# Substitutions in a nanobody against a SinR family protein

Target, a SinR family protein from Hyphomicrobiales: MPLYMIGYDLHPSEGEKYGDLYTALEAIGSGGYWDCLDSTWLVITEKTPTQIRDELERYLKEGDRLLVMRYGEGAAWHGFKDDCQTWLEDNLNVQKP

Starting nanobody: QVQLQESGGGLVQAGGSLRLSCAASGIDLSDYKNAWYRQTPGKQRERIAIIGRHNIIVYVDSVKGRFTISRDDAKNTMYLQMNSLIPEDTAVYYCNLPSPASVPGDQFWGRGTQVTVSS

Structure prediction before any mutation:
Amino acid sequence: MPLYMIGYDLHPSEGEKYGDLYTALEAIGSGGYWDCLDSTWLVITEKTPTQIRDELERYLKEGDRLLVMRYGEGAAWHGFKDDCQTWLEDNLNVQKP
Amino acid sequence: QVQLQESGGGLVQAGGSLRLSCAASGIDLSDYKNAWYRQTPGKQRERIAIIGRHNIIVYVDSVKGRFTISRDDAKNTMYLQMNSLIPEDTAVYYCNLPSPASVPGDQFWGRGTQVTVSS
Repeated sequence: MPLYMIGYDLHPSEGEKYGDLYTALEAIGSGGYWDCLDSTWLVITEKTPTQIRDELERYLKEGDRLLVMRYGEGAAWHGFKDDCQTWLEDNLNVQKP
Repeated sequence: QVQLQESGGGLVQAGGSLRLSCAASGIDLSDYKNAWYRQTPGKQRERIAIIGRHNIIVYVDSVKGRFTISRDDAKNTMYLQMNSLIPEDTAVYYCNLPSPASVPGDQFWGRGTQVTVSS
């Protein structure tokens, strides 16, 4: 099942609209999701990048930005703990800490 | 050991109000997402309110405008203020601390508190 990195720039303090965005991201991540950065999710889904972008667009405002990239290989991270770190260890191919 | 204890449930007439509390020990609520679920007999638990990332609050449509979720970090306690109650709100209400990373099963659930709304 493909894994994607989804990055965004949003207008701060847009309550209900962005709440729906976050609900949609969880739902897209039916194979798993990771929301441990301020502007980045990881999701596991059978959907294509275009399908993901199209489903999320309705929750974006003018000036918001969205990037959907399929994870290929190679990851490193710092500063996560608990479930956030465990999820990365379980789902990413780690080259070196 | 992590423990979540709900309180504030009970019997109330339609149109009335209740305030549910979820007191946490063994963890800090501010490190987790904070959610309320409810369950009626024969149905799966439904998430009705959540304090998510960046303190963004989301409600299901059936409770928007009537229910308010909040958190008091000093008391390590989450609340659900329930106004304009209707018989369809009758359920067992549970507090839960969802992980920001999906894991098998949610690990921290309260025991639940019964809310009964009479017509």

The target site spans helices (including Y22, E26, D83 and W87), a strand (G32 to W34) and an acidic loop (D35 to D38). Binder CDR2 lies against Y22 and the loop, while CDR3 follows the strand and reaches D83 and W87.

All structures and binding outcomes here are computed, not measured in the lab. Numbering is sequential along each chain, not by an antibody scheme. Each mutant is compared with the baseline, the best design so far.

## P100Y/A101G

Up, down or flat: binding after these CDR3 substitutions?

Result: Down, by prediction. The baseline's P100 hydrogen-bonds to target D35 through the backbone and touches C36, while its A101 contacts W34, D83 and W87. The mutant has no reliable pose, and neither substitution can be singled out.

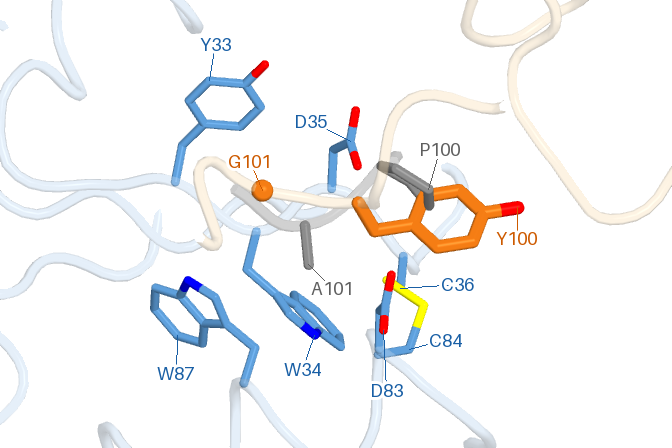
P100Y/A101G near target W34, D35 and W87, with old side chains gray, new ones orange and target residues blue. Dashes in these pictures mark polar contacts in a single prediction; some don't hold up in repeat predictions, and the text doesn't count them.

## V58N/P100I

What is the call on V58N/P100I: keep, cut or indifferent?

Result: Cut; predicted binding worsens. Binder V58, in CDR2, normally rests on target G19. With it and P100 replaced, the placement is again uncertain, so contacts cannot explain the loss.

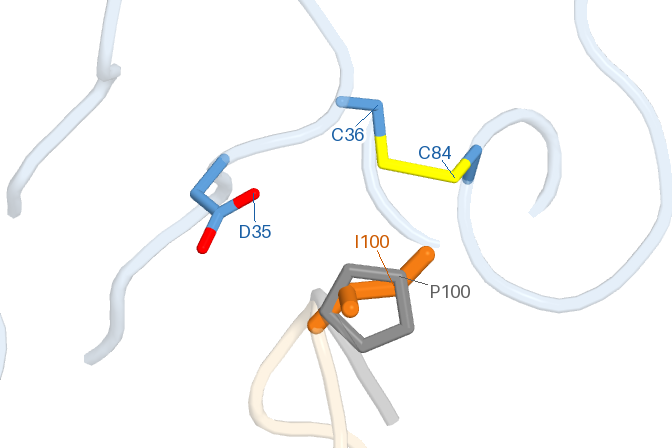
P100I beside target D35, C36 and C84.

## G52F

Does G52F deserve priority when choosing binders to make?

Result: Yes; predicted binding rises sharply, and this becomes the baseline. The CDR2 glycine has no lasting target contact, whereas phenylalanine lies against target Y22 and E26. Its ring probably fills empty space along that helix.

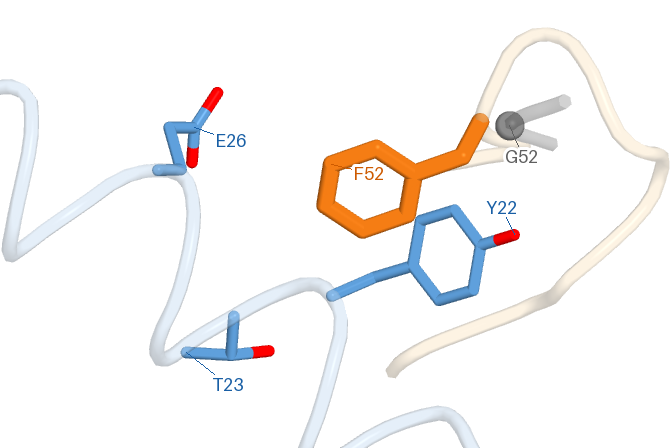
G52F with target Y22, T23 and E26.

## H54F

Does this CDR2 mutant bind less well than the baseline?

Result: Yes, the model predicts so. Binder H54 touches target Y22 and D38 and hydrogen-bonds to D35 and the L37 backbone. Phenylalanine retains only the D38 contact, and a nonpolar ring likely suits this acidic loop poorly.

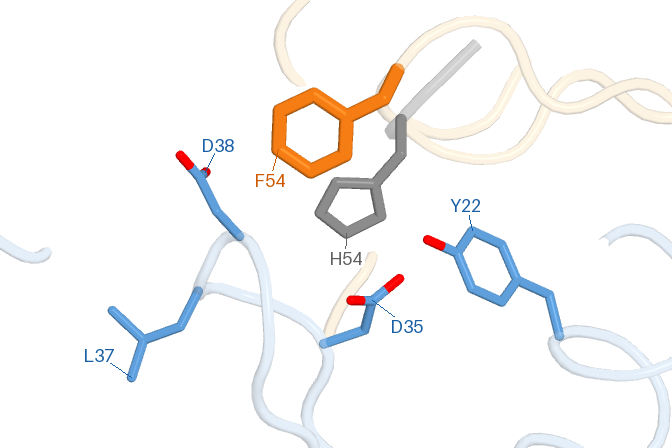
H54F near target Y22, D35, L37 and D38.

## H54R

Is binding up, down or flat with arginine there instead?

Result: Flat in the prediction, so H54 stays. Arginine also gives up histidine's hydrogen bonds and Y22 contact, but forms a salt bridge with target D38, which may compensate.

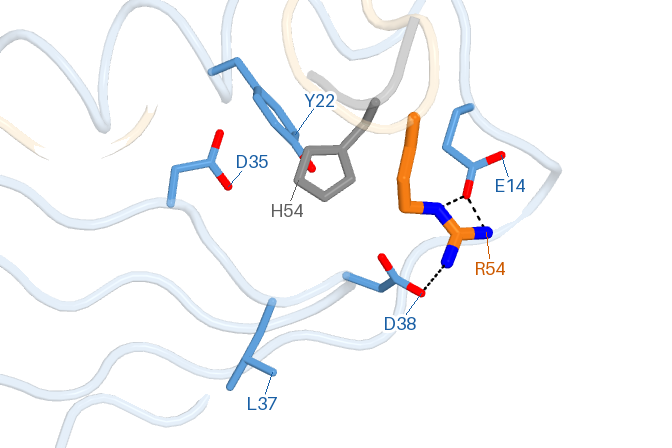
H54R near target Y22, D35 and D38.

## P100F

Keep, cut or indifferent on P100F?

Result: Keep; predicted binding improves, and F100 joins F52 in the baseline. The backbone hydrogen bond to target D35 survives, the C36 contact goes, and binder R53 gains a salt bridge with D35. Phenylalanine has no steady side-chain contact, so any benefit may be indirect.

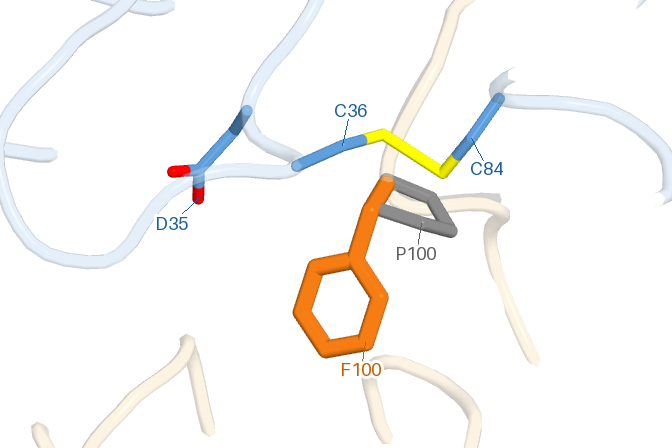
P100F beside target D35, C36 and C84.

## S99H

Should S99H, in CDR3, be prioritized?

Result: No; predicted binding falls. Serine and histidine both touch and hydrogen-bond to target D83, so local contacts do not explain the drop. The larger ring may disturb its surroundings, since binder K33 loses a hydrogen bond to target Y33.

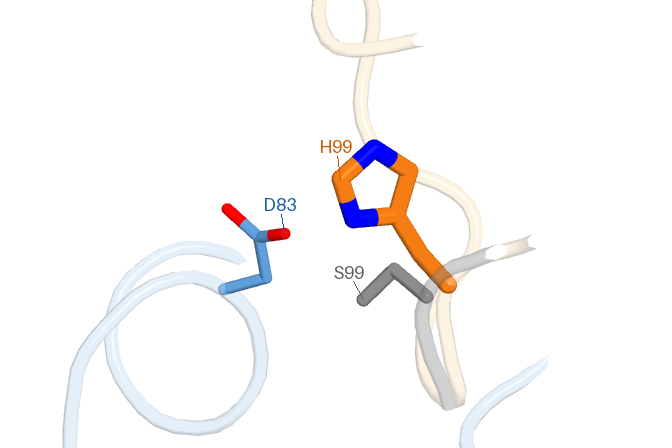
S99H with target D83.

## H54R/V58A

Does H54R/V58A bind less well than the baseline?

Result: No, it is predicted to bind better, and both substitutions carry forward. Binder R54 touches target D38 without histidine's bond to its backbone, and A58 still rests on G19. Binder R53 switches its salt bridge from D35 to D38, and framework K64 gains one with target D20.

Alanine may let the framework approach more closely. However, H54R alone was flat on an earlier baseline and V58A is untested alone, so the credit stays with the pair.

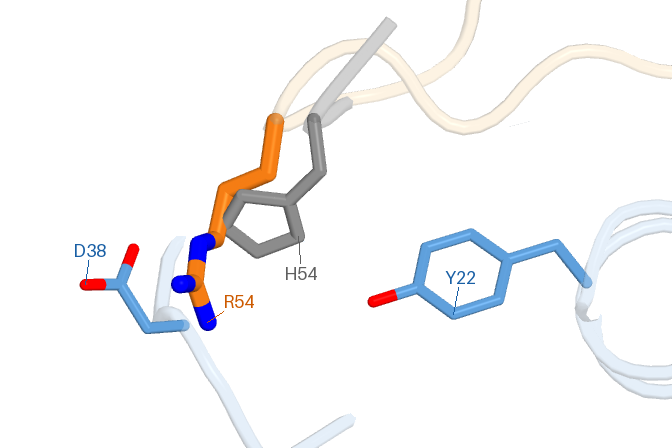
H54R with target Y22 and D38.

## K33H/P104A

Up, down or flat: binding after K33H/P104A?

Result: Flat, as modelled, and neither is retained. In CDR1, binder K33 forms a salt bridge with target E26 and a hydrogen bond with target Y33. Histidine exchanges these for packing and a hydrogen bond with D35. Binder position 104, in CDR3, has no regular target contact either way.

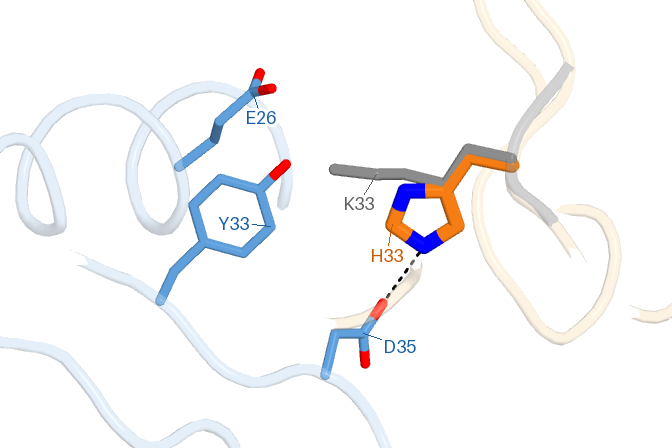
K33H among target E26, Y33 and D35.

## R53Y/F100R

What is the call on R53Y/F100R: keep, cut or indifferent?

Result: Cut; predicted binding is far worse. In CDR2, R53 lies along target D35, C36 and L37 and pairs with the charge of D38. Tyrosine reaches only D38, with a hydrogen bond replacing the salt bridge. Binder R100 keeps the D35 backbone bond and touches C36. Lost coverage of the acidic loop is a plausible cause, but either substitution could contribute.

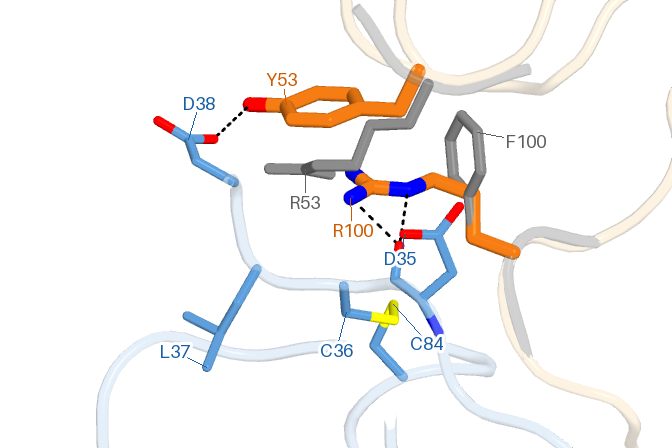
R53Y/F100R along target D35 to D38 and C84.

## F52V/R53I

Is F52V/R53I a mutant to prioritize?

Result: No; predicted binding falls steeply. Binder V52 touches target Y22 but no longer E26, and I53 loses all of arginine's loop contacts. Binder K33 also loses its E26 salt bridge. Both shorter side chains may matter, but their effects cannot be separated.

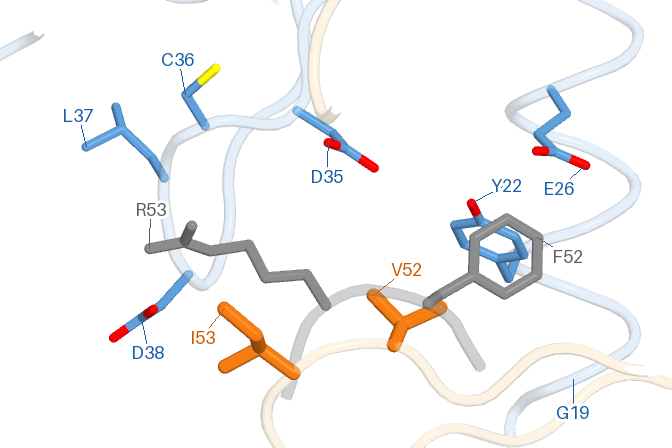
F52V/R53I near target Y22, E26 and D35 to D38.

## K33I/A101Y

Does K33I/A101Y bind less well than the baseline?

Result: Yes, far less well by prediction, and the pose shifts. Binder I33 touches target Y33 but lacks lysine's polar bonds. Binder Y101 keeps alanine's contact with target W87, leaves W34, and reaches G32 and N91. Binder R53 loses its D38 salt bridge, and binder D31 nears the like charge of target D82. Crowding by tyrosine, loss of lysine's charge, or both may be responsible.

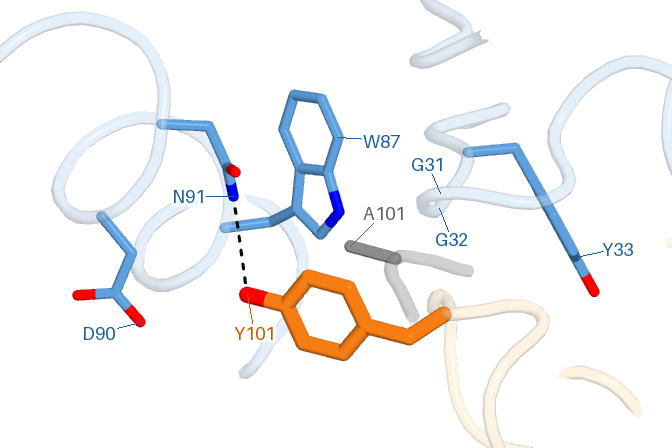
A101Y near target G32, W87 and N91, with the old binder laid onto the new pose.

## K33H

Up, down or flat for K33H alone?

Result: Predicted binding is flat, so K33 stays. Histidine again trades bonds with target E26 and Y33 for one with D35, while binder F100 picks up target C84. The two polar arrangements appear roughly equivalent.

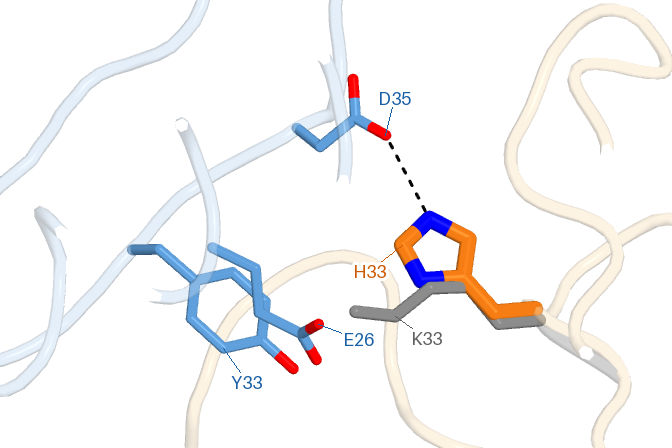
K33H with target E26, Y33 and D35.

## F52M

Keep, cut or indifferent on F52M?

Result: Cut; predicted binding weakens. Methionine preserves phenylalanine's contact with target Y22 but misses E26. A flexible chain probably covers the helix less fully than a flat ring.

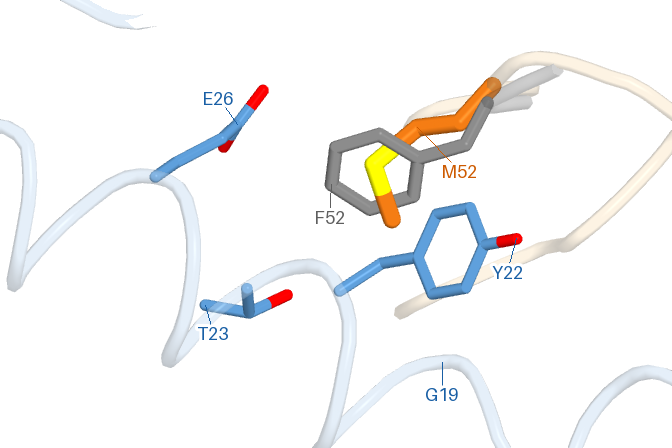
F52M facing target G19, Y22, T23 and E26.

## P104A

Does P104A alone deserve priority?

Result: Not particularly; predicted binding is about the same, and P104 stays. Neither residue settles against the target, and proline's rigidity seems dispensable here.

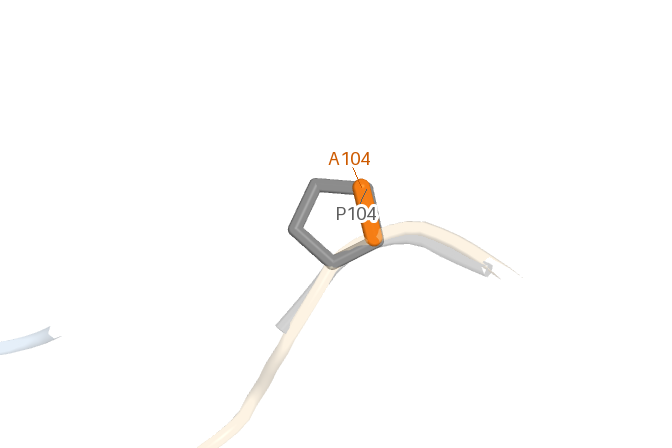
P104A, with no target residue close enough to draw.

## F52L

Does F52L bind less well than the baseline?

Result: Yes, the predicted loss is large. Like valine and methionine, leucine touches target Y22 but not E26. Binder R53 also loses target L37, and binder I56 loses Y18. Hydrophobicity alone seems insufficient, and the ring's shape may help seat the rest of CDR2.

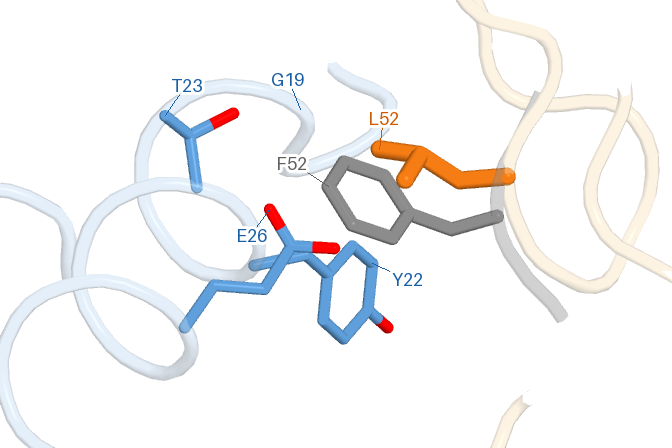
F52L facing target G19, Y22, T23 and E26.

## What the target wants

The best design is G52F/H54R/V58A/P100F, with a confidently modelled interface and far better predicted binding than the start.

Final nanobody: QVQLQESGGGLVQAGGSLRLSCAASGIDLSDYKNAWYRQTPGKQRERIAIIFRRNIIAYVDSVKGRFTISRDDAKNTMYLQMNSLIPEDTAVYYCNLPSFASVPGDQFWGRGTQVTVSS

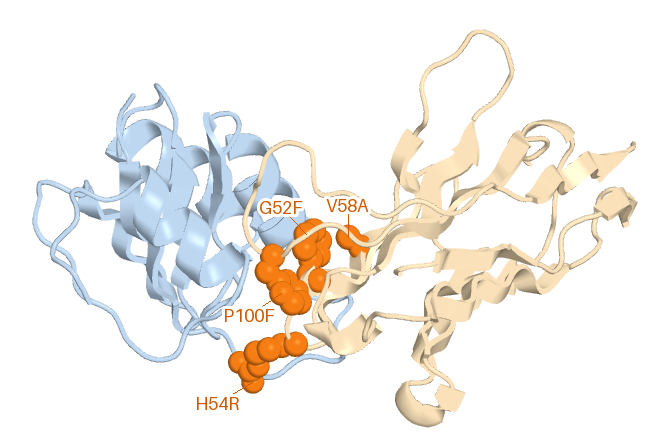
The final complex, with the target pale blue, the binder pale orange and substituted side chains as orange spheres.

The predictions most clearly favor phenylalanine at binder position 52, spanning target Y22 and E26. Along the acidic loop they favor arginine at 53, although it is only replaced in double mutants, and histidine or arginine at 54. Position 33 accepts lysine or histidine, and alanine at 58 does well alongside R54.

In CDR3, they favor serine over histidine at 99, facing target D83, and phenylalanine over proline at 100, with the backbone bond to D35 intact. Binder A101 and S102 hold the target strand and W87. Both mutants that replace A101 fare worse, though each has a second substitution, and S102 is untested. Position 104 tolerates proline or alanine.

The predictions argue against glycine or aliphatic side chains at 52, phenylalanine at 54 and combinations that strip the arginine from 53.